The target was a tetratricopeptide repeat protein from Streptomyces globisporus.

Target sequence: NTLHSLGDYEEARRMKEDVLARRRRILGEEHPHTLQSCQSLANTLHSLGDYEEARRMKEDVLARRRRILGEEHPETILTMHSLAATLYEIRDPQALELVREAYRRCRRVLGEKHPDTATVAKSLSVALKAMGRTYEAQQLSGKKPQKTKRRSGRKRR

Starting minibinder sequence: MSVVEVAERARELARNGASAEALRALIRESGIDKEDVIALAGQSEEDLELFKKLARAAAEEGLLTEEEAERFIRYNESDYRDNRLSFFA

Here is the predicted structure of the unmutated complex.
């Protein structure tokens, strides 16, 4: 079992806080391993419902990754997506635009068929439906394989 | 040796089939402490396997308890994987 089972989020939080403090001291605030810790802890906080603290941590990680890795780096894009998920939970209207931009970048950098692109597309669909833009959300879903394997890229005629 | 230097030396040893004794010697010779070991983070699947061995070597050298080593191993895997997953879906 992992520390991420439902009953273990509080234990995970304590452990991640401890490791983050150590990485900050030993490696510095902007070391990739420290940022990895920040993101990991922020995701645990999100799961516990501590959305405002998760948001603040994810904003900080995103700002640093943008500067260090660049706007198009996969880690930067995934951080944008992660932040959008937290913004969505607190009903911040910027969630939609952030996940839309993450989707555009995922498609460009990773390609339309990449699993991460599919995950971000699903998130964008969720955000669009919440804003009453169901038609646009359906275009994202309806363009995916209607499930069956047989649609294997060919339309029946 | 800094924690970064230890990690790089461990990776070098791993390319040559890092024996448990080689990793234990690295721990003894490096001068790192428990906090340094705990600060290591896996950046790849290969790192996860290597740092598992290193944590066990640290436990054999008395730097960590067995329980501390197992907690580090579990944390390191969780930390790595949480940076790759989305919460929207």
């Amino acid at each position: 079992n992992t520390l991420h089972s439902l009953g273990d989020y509080e234990e995970a939080r304590r452990m991640k806080e401890d490791v983050l403090a150590r990485r900050r001291r030993i490696l510095g605030e902007e070391h990739p391993h420290t940022l990895q810790s920040c993101q990991s802890l922020a995701n645990t906080l999100h799961s516990l419902g501590d959305y405002e603290e998760a948001r603040r941590m994810k904003e900080d990680v995103l700002a640093r990754r943008r500067r260090i890795l660049g706007e198009e780096h996969p880690e930067t894009i995934l951080t944008m997506h992660s932040l959008a998920a937290t913004l969505y939970e607190i009903r911040d209207p910027q969630a939609l635009e952030l996940v839309r931009e993450a989707y555009r970048r995922c498609r460009r950098v990773l390609g339309e068929k990449h699993p991460d692109t599919a995950t971000v597309a699903k998130s964008l669909s969720v955000a669009l439906k919440a804003m009453g833009r169901t038609y646009e959300a359906q275009q994202l879903s309806g363009k995916k394989p209607q499930k069956t394997k047989r649609r294997s890229g060919r339309k029946r005629r | 040796m800094s924690v970064v230097e230890v990690a790089e030396r461990a990776r070098e040893l791993a390319r040559n089939g890092a024996s448990a004794e080689a990793l234990r010697a690295l721990i003894r010779e490096s001068g790192i402490d428990k906090e340094d070991v705990i600060a290591l983070a896996g950046q790849s699947e290969e790192d996860l396997e290597l740092f598992k061995k290193l944590a066990r070597a640290a436990a054999e050298e008395g730097l960590l308890t067995e329980e501390e080593a197992e907690r580090f191993i579990r944390y390191n895997e969780s930390d790595y994987r949480d940076n790759r997953l989305s919460f929207f879906a």

All structures and changes in binding were computational predictions, and none was measured experimentally.

## Mutant 1

The binder's Arg71, which rested against target Met15 from helix 5, was changed to Asn. The mutant scored below the baseline, the starting design, and was discarded. No reliable pose emerged, but Asn may have been too short to cover the methionine.

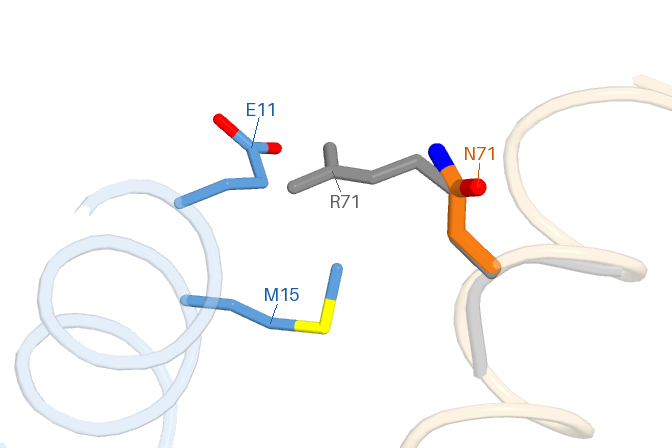
Arg71 to Asn, overlaid on the earlier pose near target Glu11 and Met15, with the old side chain gray, the new one orange and target residues blue. Each close-up shows one of several predicted models, with close polar atoms joined by dashes; the text goes by what most predictions agree on, which may be fewer bonds.

## Mutant 2

Three binder mutations were combined: Gln43 to Lys, Asp79 to Glu and Asp82 to Ala. Loop residue Gln43 had hydrogen-bonded to target His33 and Gln36, while in helix 5 Asp79 and Asp82 had formed salt bridges with target Arg23 and Lys16, respectively. The combination scored far below the baseline. Its placement was uncertain, although disrupting these charge pairs was a plausible cause.

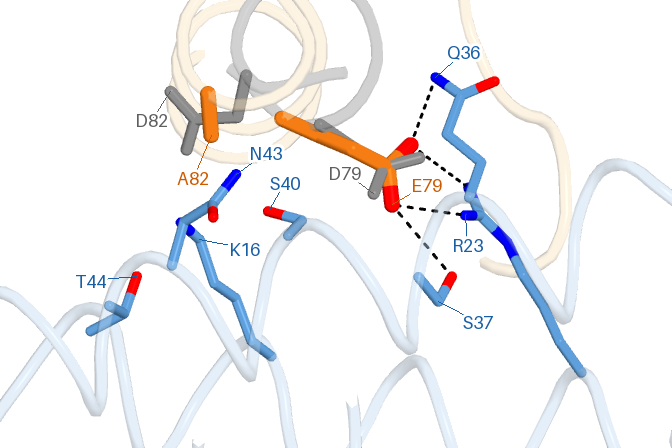
Asp79 to Glu and Asp82 to Ala, with target Lys16, Arg23, Gln36 and Ser40.

## Mutant 3

This binder carried Glu35 to Gln, Asp82 to Tyr and Phe88 to Met. Glu35, in helix 3, had paired with target Arg22 and Arg25, Asp82 with target Lys16, and Phe88 in the tail had lain against target residues including His81, Ala85 and Tyr88. It scored below the baseline. Without a dependable pose, the loss of acidic groups could not be separated from the loss of the ring.

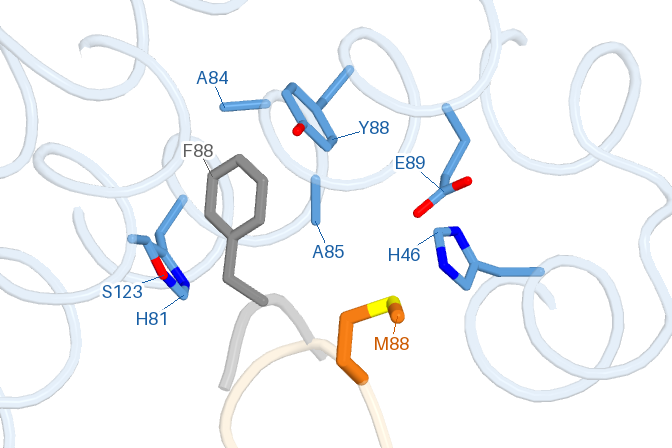
Phe88 to Met, overlaid on the earlier pose near target His81, Ala85 and Tyr88.

## Mutant 4

Binder Leu40, in helix 3, was changed to Val; its backbone had hydrogen-bonded to target Arg23. The mutant scored level with the baseline and was not kept. Val retained the bond, as expected for a backbone contact, while binder Tyr75 lost its hydrogen bond to target Ser37 at no evident cost.

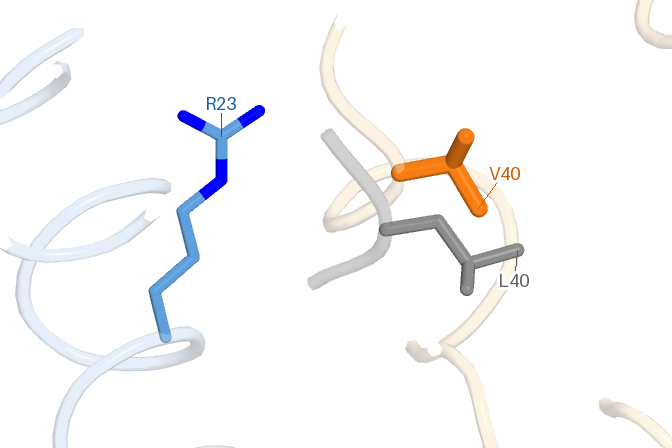
Leu40 to Val, beside target Arg23.

## Mutant 5

The binder mutations were Ala39 to Tyr, Tyr75 to Met and Asn83 to Asp. The Ala39 backbone had bonded to target Arg23, Tyr75 had covered target Met15, Lys16 and Val19, and Asn83 had hydrogen-bonded to the backbone of target Gln36. The score fell far below the baseline, and no trustworthy pose was found. Crowding at 39, loss of the ring at 75 or loss of a hydrogen-bond donor at 83 could each have contributed.

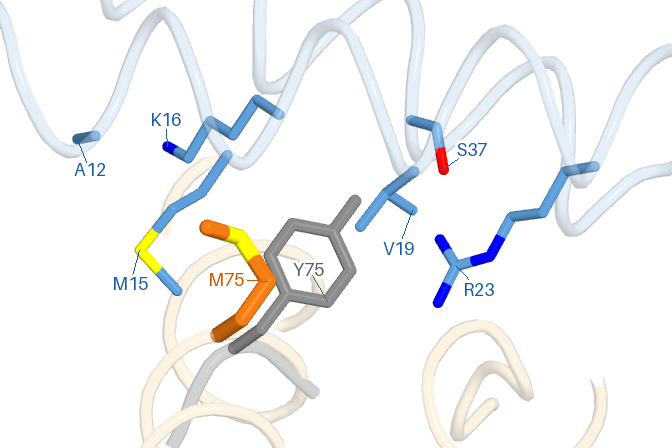
Tyr75 to Met, with target Met15, Lys16 and Val19.

## Mutant 6

Ala41 to Thr, Tyr75 to Leu and Asp79 to Gln were introduced together. Binder Ala41 had touched target His33 from a loop, Tyr75 had lain over target Met15 and Val19, and Asp79 had engaged target Arg23, Gln36 and Ser40. This mutant scored below the baseline. Its pose was unresolved, but neutral Gln could not form the salt bridge, and Leu offered a smaller packing surface than Tyr.

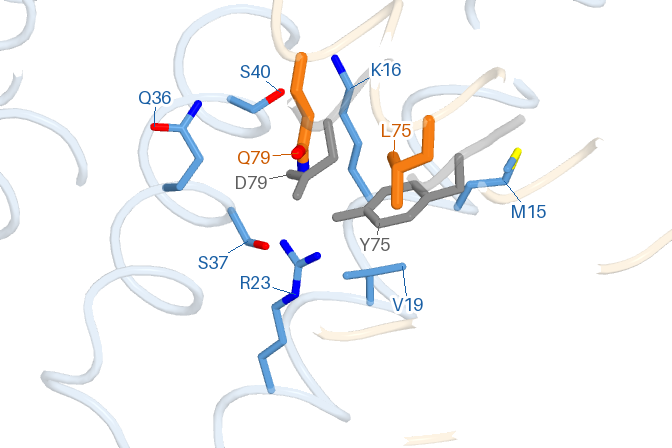
Asp79 to Gln and Tyr75 to Leu, with target Met15, Val19, Arg23 and Gln36.

## Mutant 7

Binder helix 3 received Glu35 to Ser and Ala39 to Val. Glu35 had formed salt bridges with target Arg22 and Arg25, and Ala39 a backbone hydrogen bond with target Arg23. Scoring above the baseline, the pair became the new baseline.

Ser35 hydrogen-bonded to target Arg22, and binder Asp36 took over both salt bridges. Val39 nestled against target Arg23, Ile26 and Leu27, although binder residues 38, 40 and 41 lost contacts. Added hydrophobic packing with the charge pairing preserved may explain the gain, but neither mutation was tested alone.

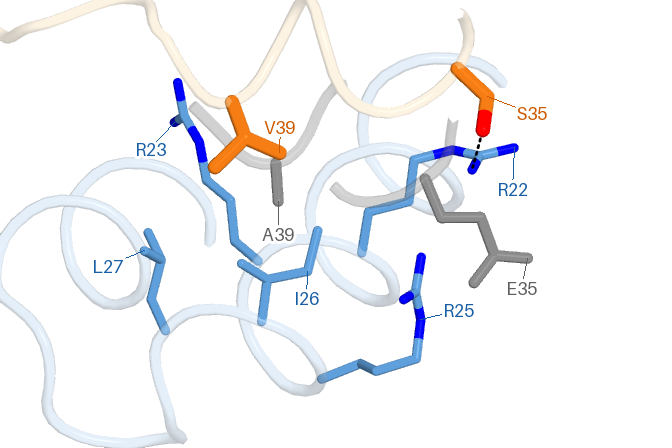
Ala39 to Val and Glu35 to Ser, with target Arg22, Arg23, Arg25, Ile26 and Leu27.

## Mutant 8

The binder's tail received Leu85 to His and Phe87 to Leu. Leu85 had only grazed target His81, whereas Phe87 had contacted target His81, Ala84, Ala85 and Ser123. The score matched the baseline, which was retained. His85 found no stable partner, Leu87 moved to target Asn43 and His46, and binder Ser86 bonded to target Ser123, suggesting that the tail could trade one set of contacts for another.

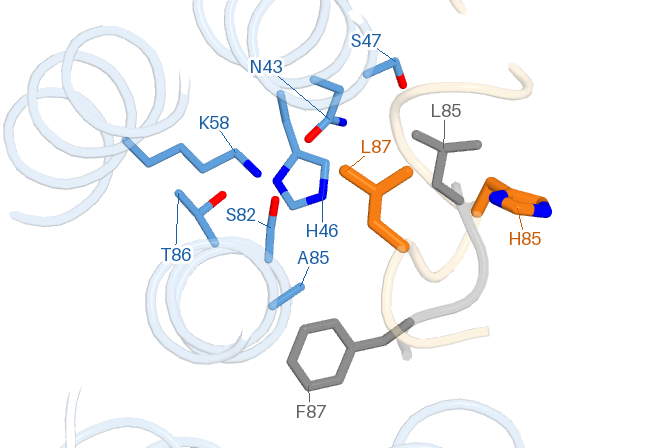
Phe87 to Leu and Leu85 to His, with target Asn43, His46 and Ala85.

## Mutant 9

Ser35 to Asp was paired with Tyr75 to Trp. Binder Ser35 had bonded to target Arg22, and Tyr75 had covered target Met15, Lys16 and Val19. The pair scored about the same as the baseline and was set aside. Asp35 bonded to target Arg22 through the backbone, and Trp75 kept target Met15 and Val19 but not Lys16. Binder Asp79 lost its salt bridge to target Arg23 while Ala41 gained a backbone bond there, so the changes may have offset one another.

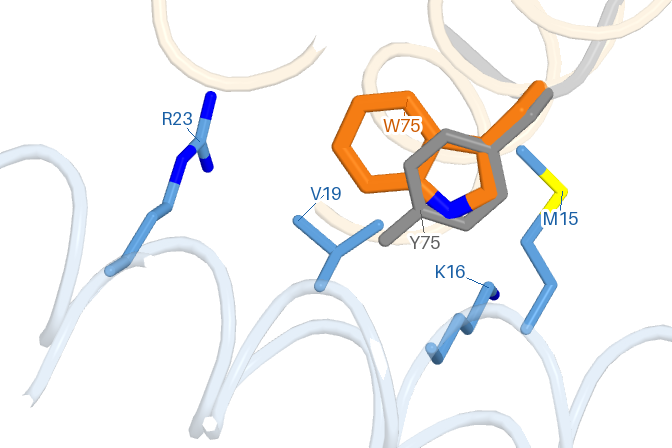
Tyr75 to Trp, with target Met15, Lys16, Val19 and Arg23.

## Mutant 10

Binder Tyr75, lying against target Met15, Lys16 and Val19, was changed to Phe. This single mutation scored above the baseline and was carried forward. Phe kept the same partners, while binder Gln43 and Asp79 lost hydrogen bonds to target Gln36. The contacts did not explain the gain, though this largely nonpolar patch may have preferred a ring without a hydroxyl.

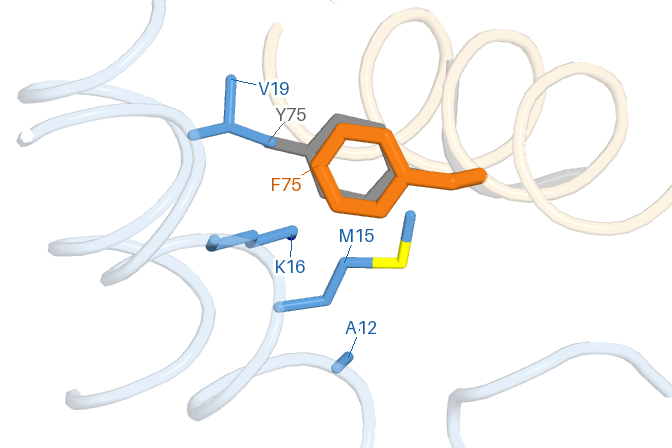
Tyr75 to Phe, with target Ala12, Met15, Lys16 and Val19.

## Mutant 11

The binder was given Val39 to Leu, Gln43 to Asp and Phe88 to Tyr. Val39 had contacted target Arg22, Arg23, Ile26 and Leu27; Gln43, target Gln36; and Phe88, target Tyr88, Ser123, Val126 and Ala127. The mutant scored above the baseline and replaced it.

In a shifted pose, Leu39 lay against target Val19 and Arg22, and Asp43 met target His33 despite the nearby like charge of target Glu75. Binder Tyr88 hydrogen-bonded to target Asn43 and rested on target Leu78 and His81. Binder Asp79 and Asp82 gained hydrogen bonds to target Gln36 and Ser40, respectively, while Asp36 let go of target Arg25 and Ile26. Better seating of helix 5 and the tail may have helped, but no single mutation could be credited.

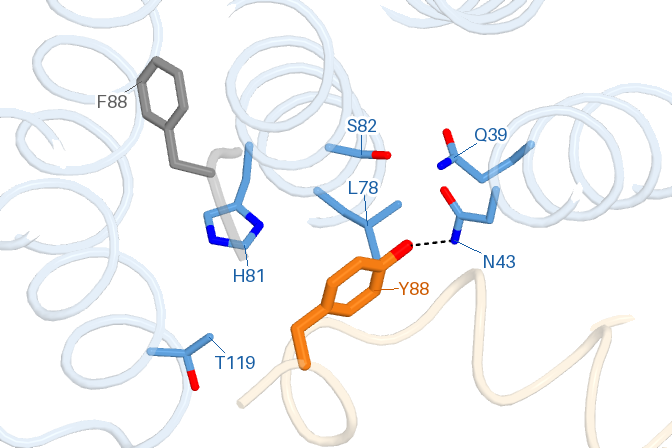
Phe88 to Tyr, with the old binder overlaid on the new pose near target Asn43, Leu78 and His81.

## Mutant 12

Ile38 to Leu was combined with Asp79 to Gly. Binder Ile38 had touched target Val19 from helix 3, and Asp79 had linked target Arg23, Gln36 and Ser40. The result was a score far below the baseline. The binder moved, and Leu38 still reached target Val19, but Gly79 made almost no contact. Glycine, which removed the polar network and tends to destabilize helices, was the likelier cause.

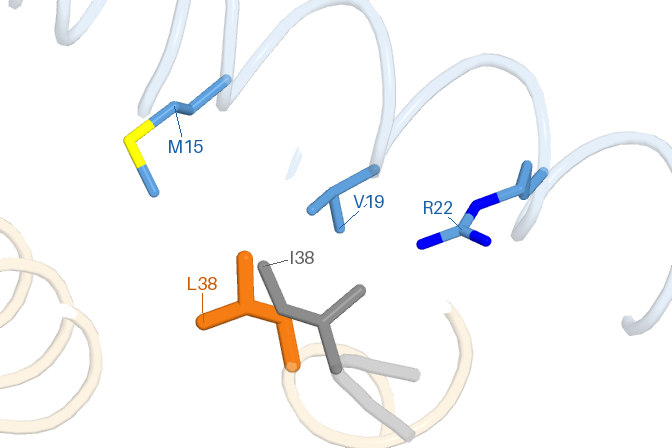
Ile38 to Leu, with target Met15, Val19 and Arg22.

## Mutant 13

The binder mutations were Asp82 to Leu and Tyr88 to Gln. Asp82 had paired with target Lys16 and hydrogen-bonded to target Ser40 and Asn43, while Tyr88 had engaged target Asn43, Leu78 and His81. Together they scored far below the baseline. In the altered pose, Leu82 merely leaned on target Asn43, Gln88 was nearly free, and binder Phe75 left target Val19. Leu could not replace the carboxylate's bonds, and Gln probably could not replace the ring's packing.

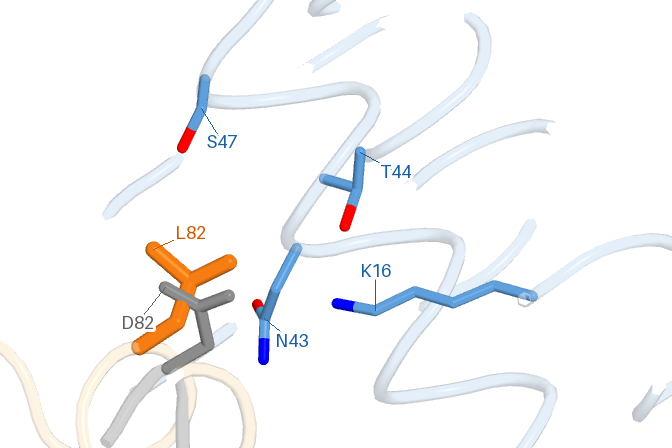
Asp82 to Leu, with the old binder overlaid on the new pose near target Lys16 and Asn43.

## Mutant 14

Ala41 to Leu accompanied Tyr88 to Glu. The backbone of binder Ala41 had bonded to target Arg23, and Tyr88 had occupied the site formed by target Asn43, Leu78 and His81. The mutant ended far below the baseline. The pose changed, both new side chains made only glancing contact, and binder Asp79 lost its salt bridge. Leu may have been too bulky for the loop, and a charged Glu poorly suited to packing on target Leu78.

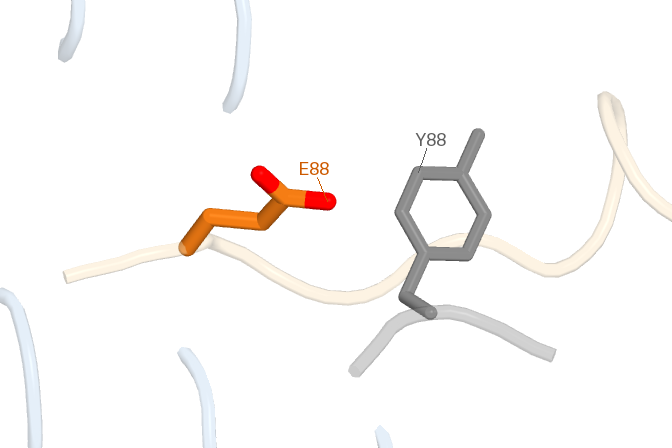
Tyr88 to Glu, with the old binder overlaid on the new pose and no target residue near enough to be drawn.

## Mutant 15

Binder helix 5 received Phe75 to Tyr and Asp79 to Glu. Phe75 had covered target Met15, Lys16 and Val19, and Asp79 had bonded to target Arg23, Gln36 and Ser40. This pair scored far below the baseline. Tyr75 kept the same partners in a displaced pose, but Glu79 retained only the salt bridge, and binder Asp82 lost target Ser40. The longer acid probably misaligned the hydrogen bonds, and the restored hydroxyl, disfavored in mutant 10, may have added to the drop.

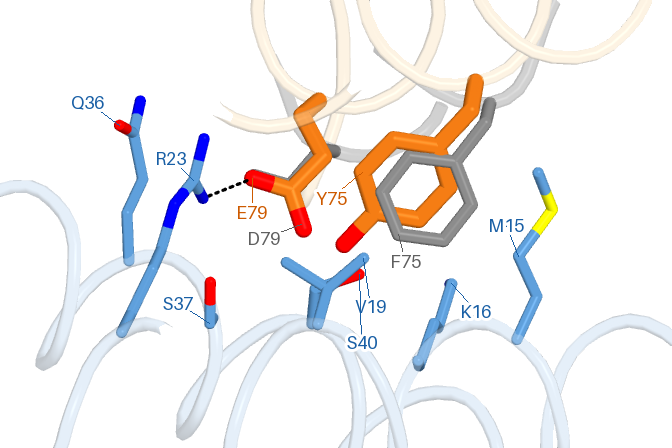
Asp79 to Glu and Phe75 to Tyr, with target Met15, Val19, Arg23, Gln36 and Ser40.

## Final design and target preferences

Mutant 11 was the best design, scoring far above the start with a confidently predicted interface. Relative to the start, it carried Glu35 to Ser, Ala39 to Leu, Gln43 to Asp, Tyr75 to Phe and Phe88 to Tyr.

Final sequence: MSVVEVAERARELARNGASAEALRALIRESGIDKSDVILLAGDSEEDLELFKKLARAAAEEGLLTEEEAERFIRFNESDYRDNRLSFYA

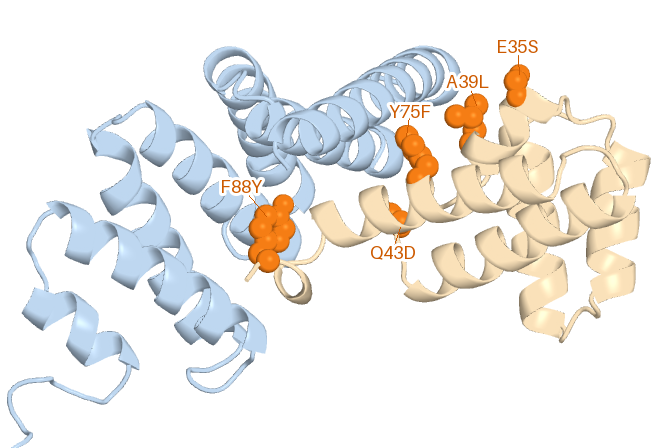
The final complex, with the target pale blue, the binder pale orange and side chains differing from the start as orange spheres.

The predictions favored nonpolar cover for target Met15 and Val19, supplied by binder Phe75 with help from Ile38, Leu39, Phe72 and the long Arg71 side chain. Beside this patch, they favored short acids at binder positions 79 and 82, pairing with target Arg23 and Lys16 and hydrogen-bonding to target Gln36, Ser40 and Asn43. Every mutant replacing either aspartate scored below its baseline, although each carried other mutations. Binder Asp36 paired with target Arg22, and binder Tyr88 combined a ring for target Leu78 and His81 with a hydrogen bond to target Asn43.

Binder positions 35, 40, 85 and 87 appeared more tolerant. The predictions argued against Asn at 71 and a hydroxyl on the ring at 75. On the weaker evidence of combined mutations, they also disfavored lengthening or neutralizing Asp79, neutralizing Asp82, enlarging Ala41, and placing nonaromatic residues at 75 or 88.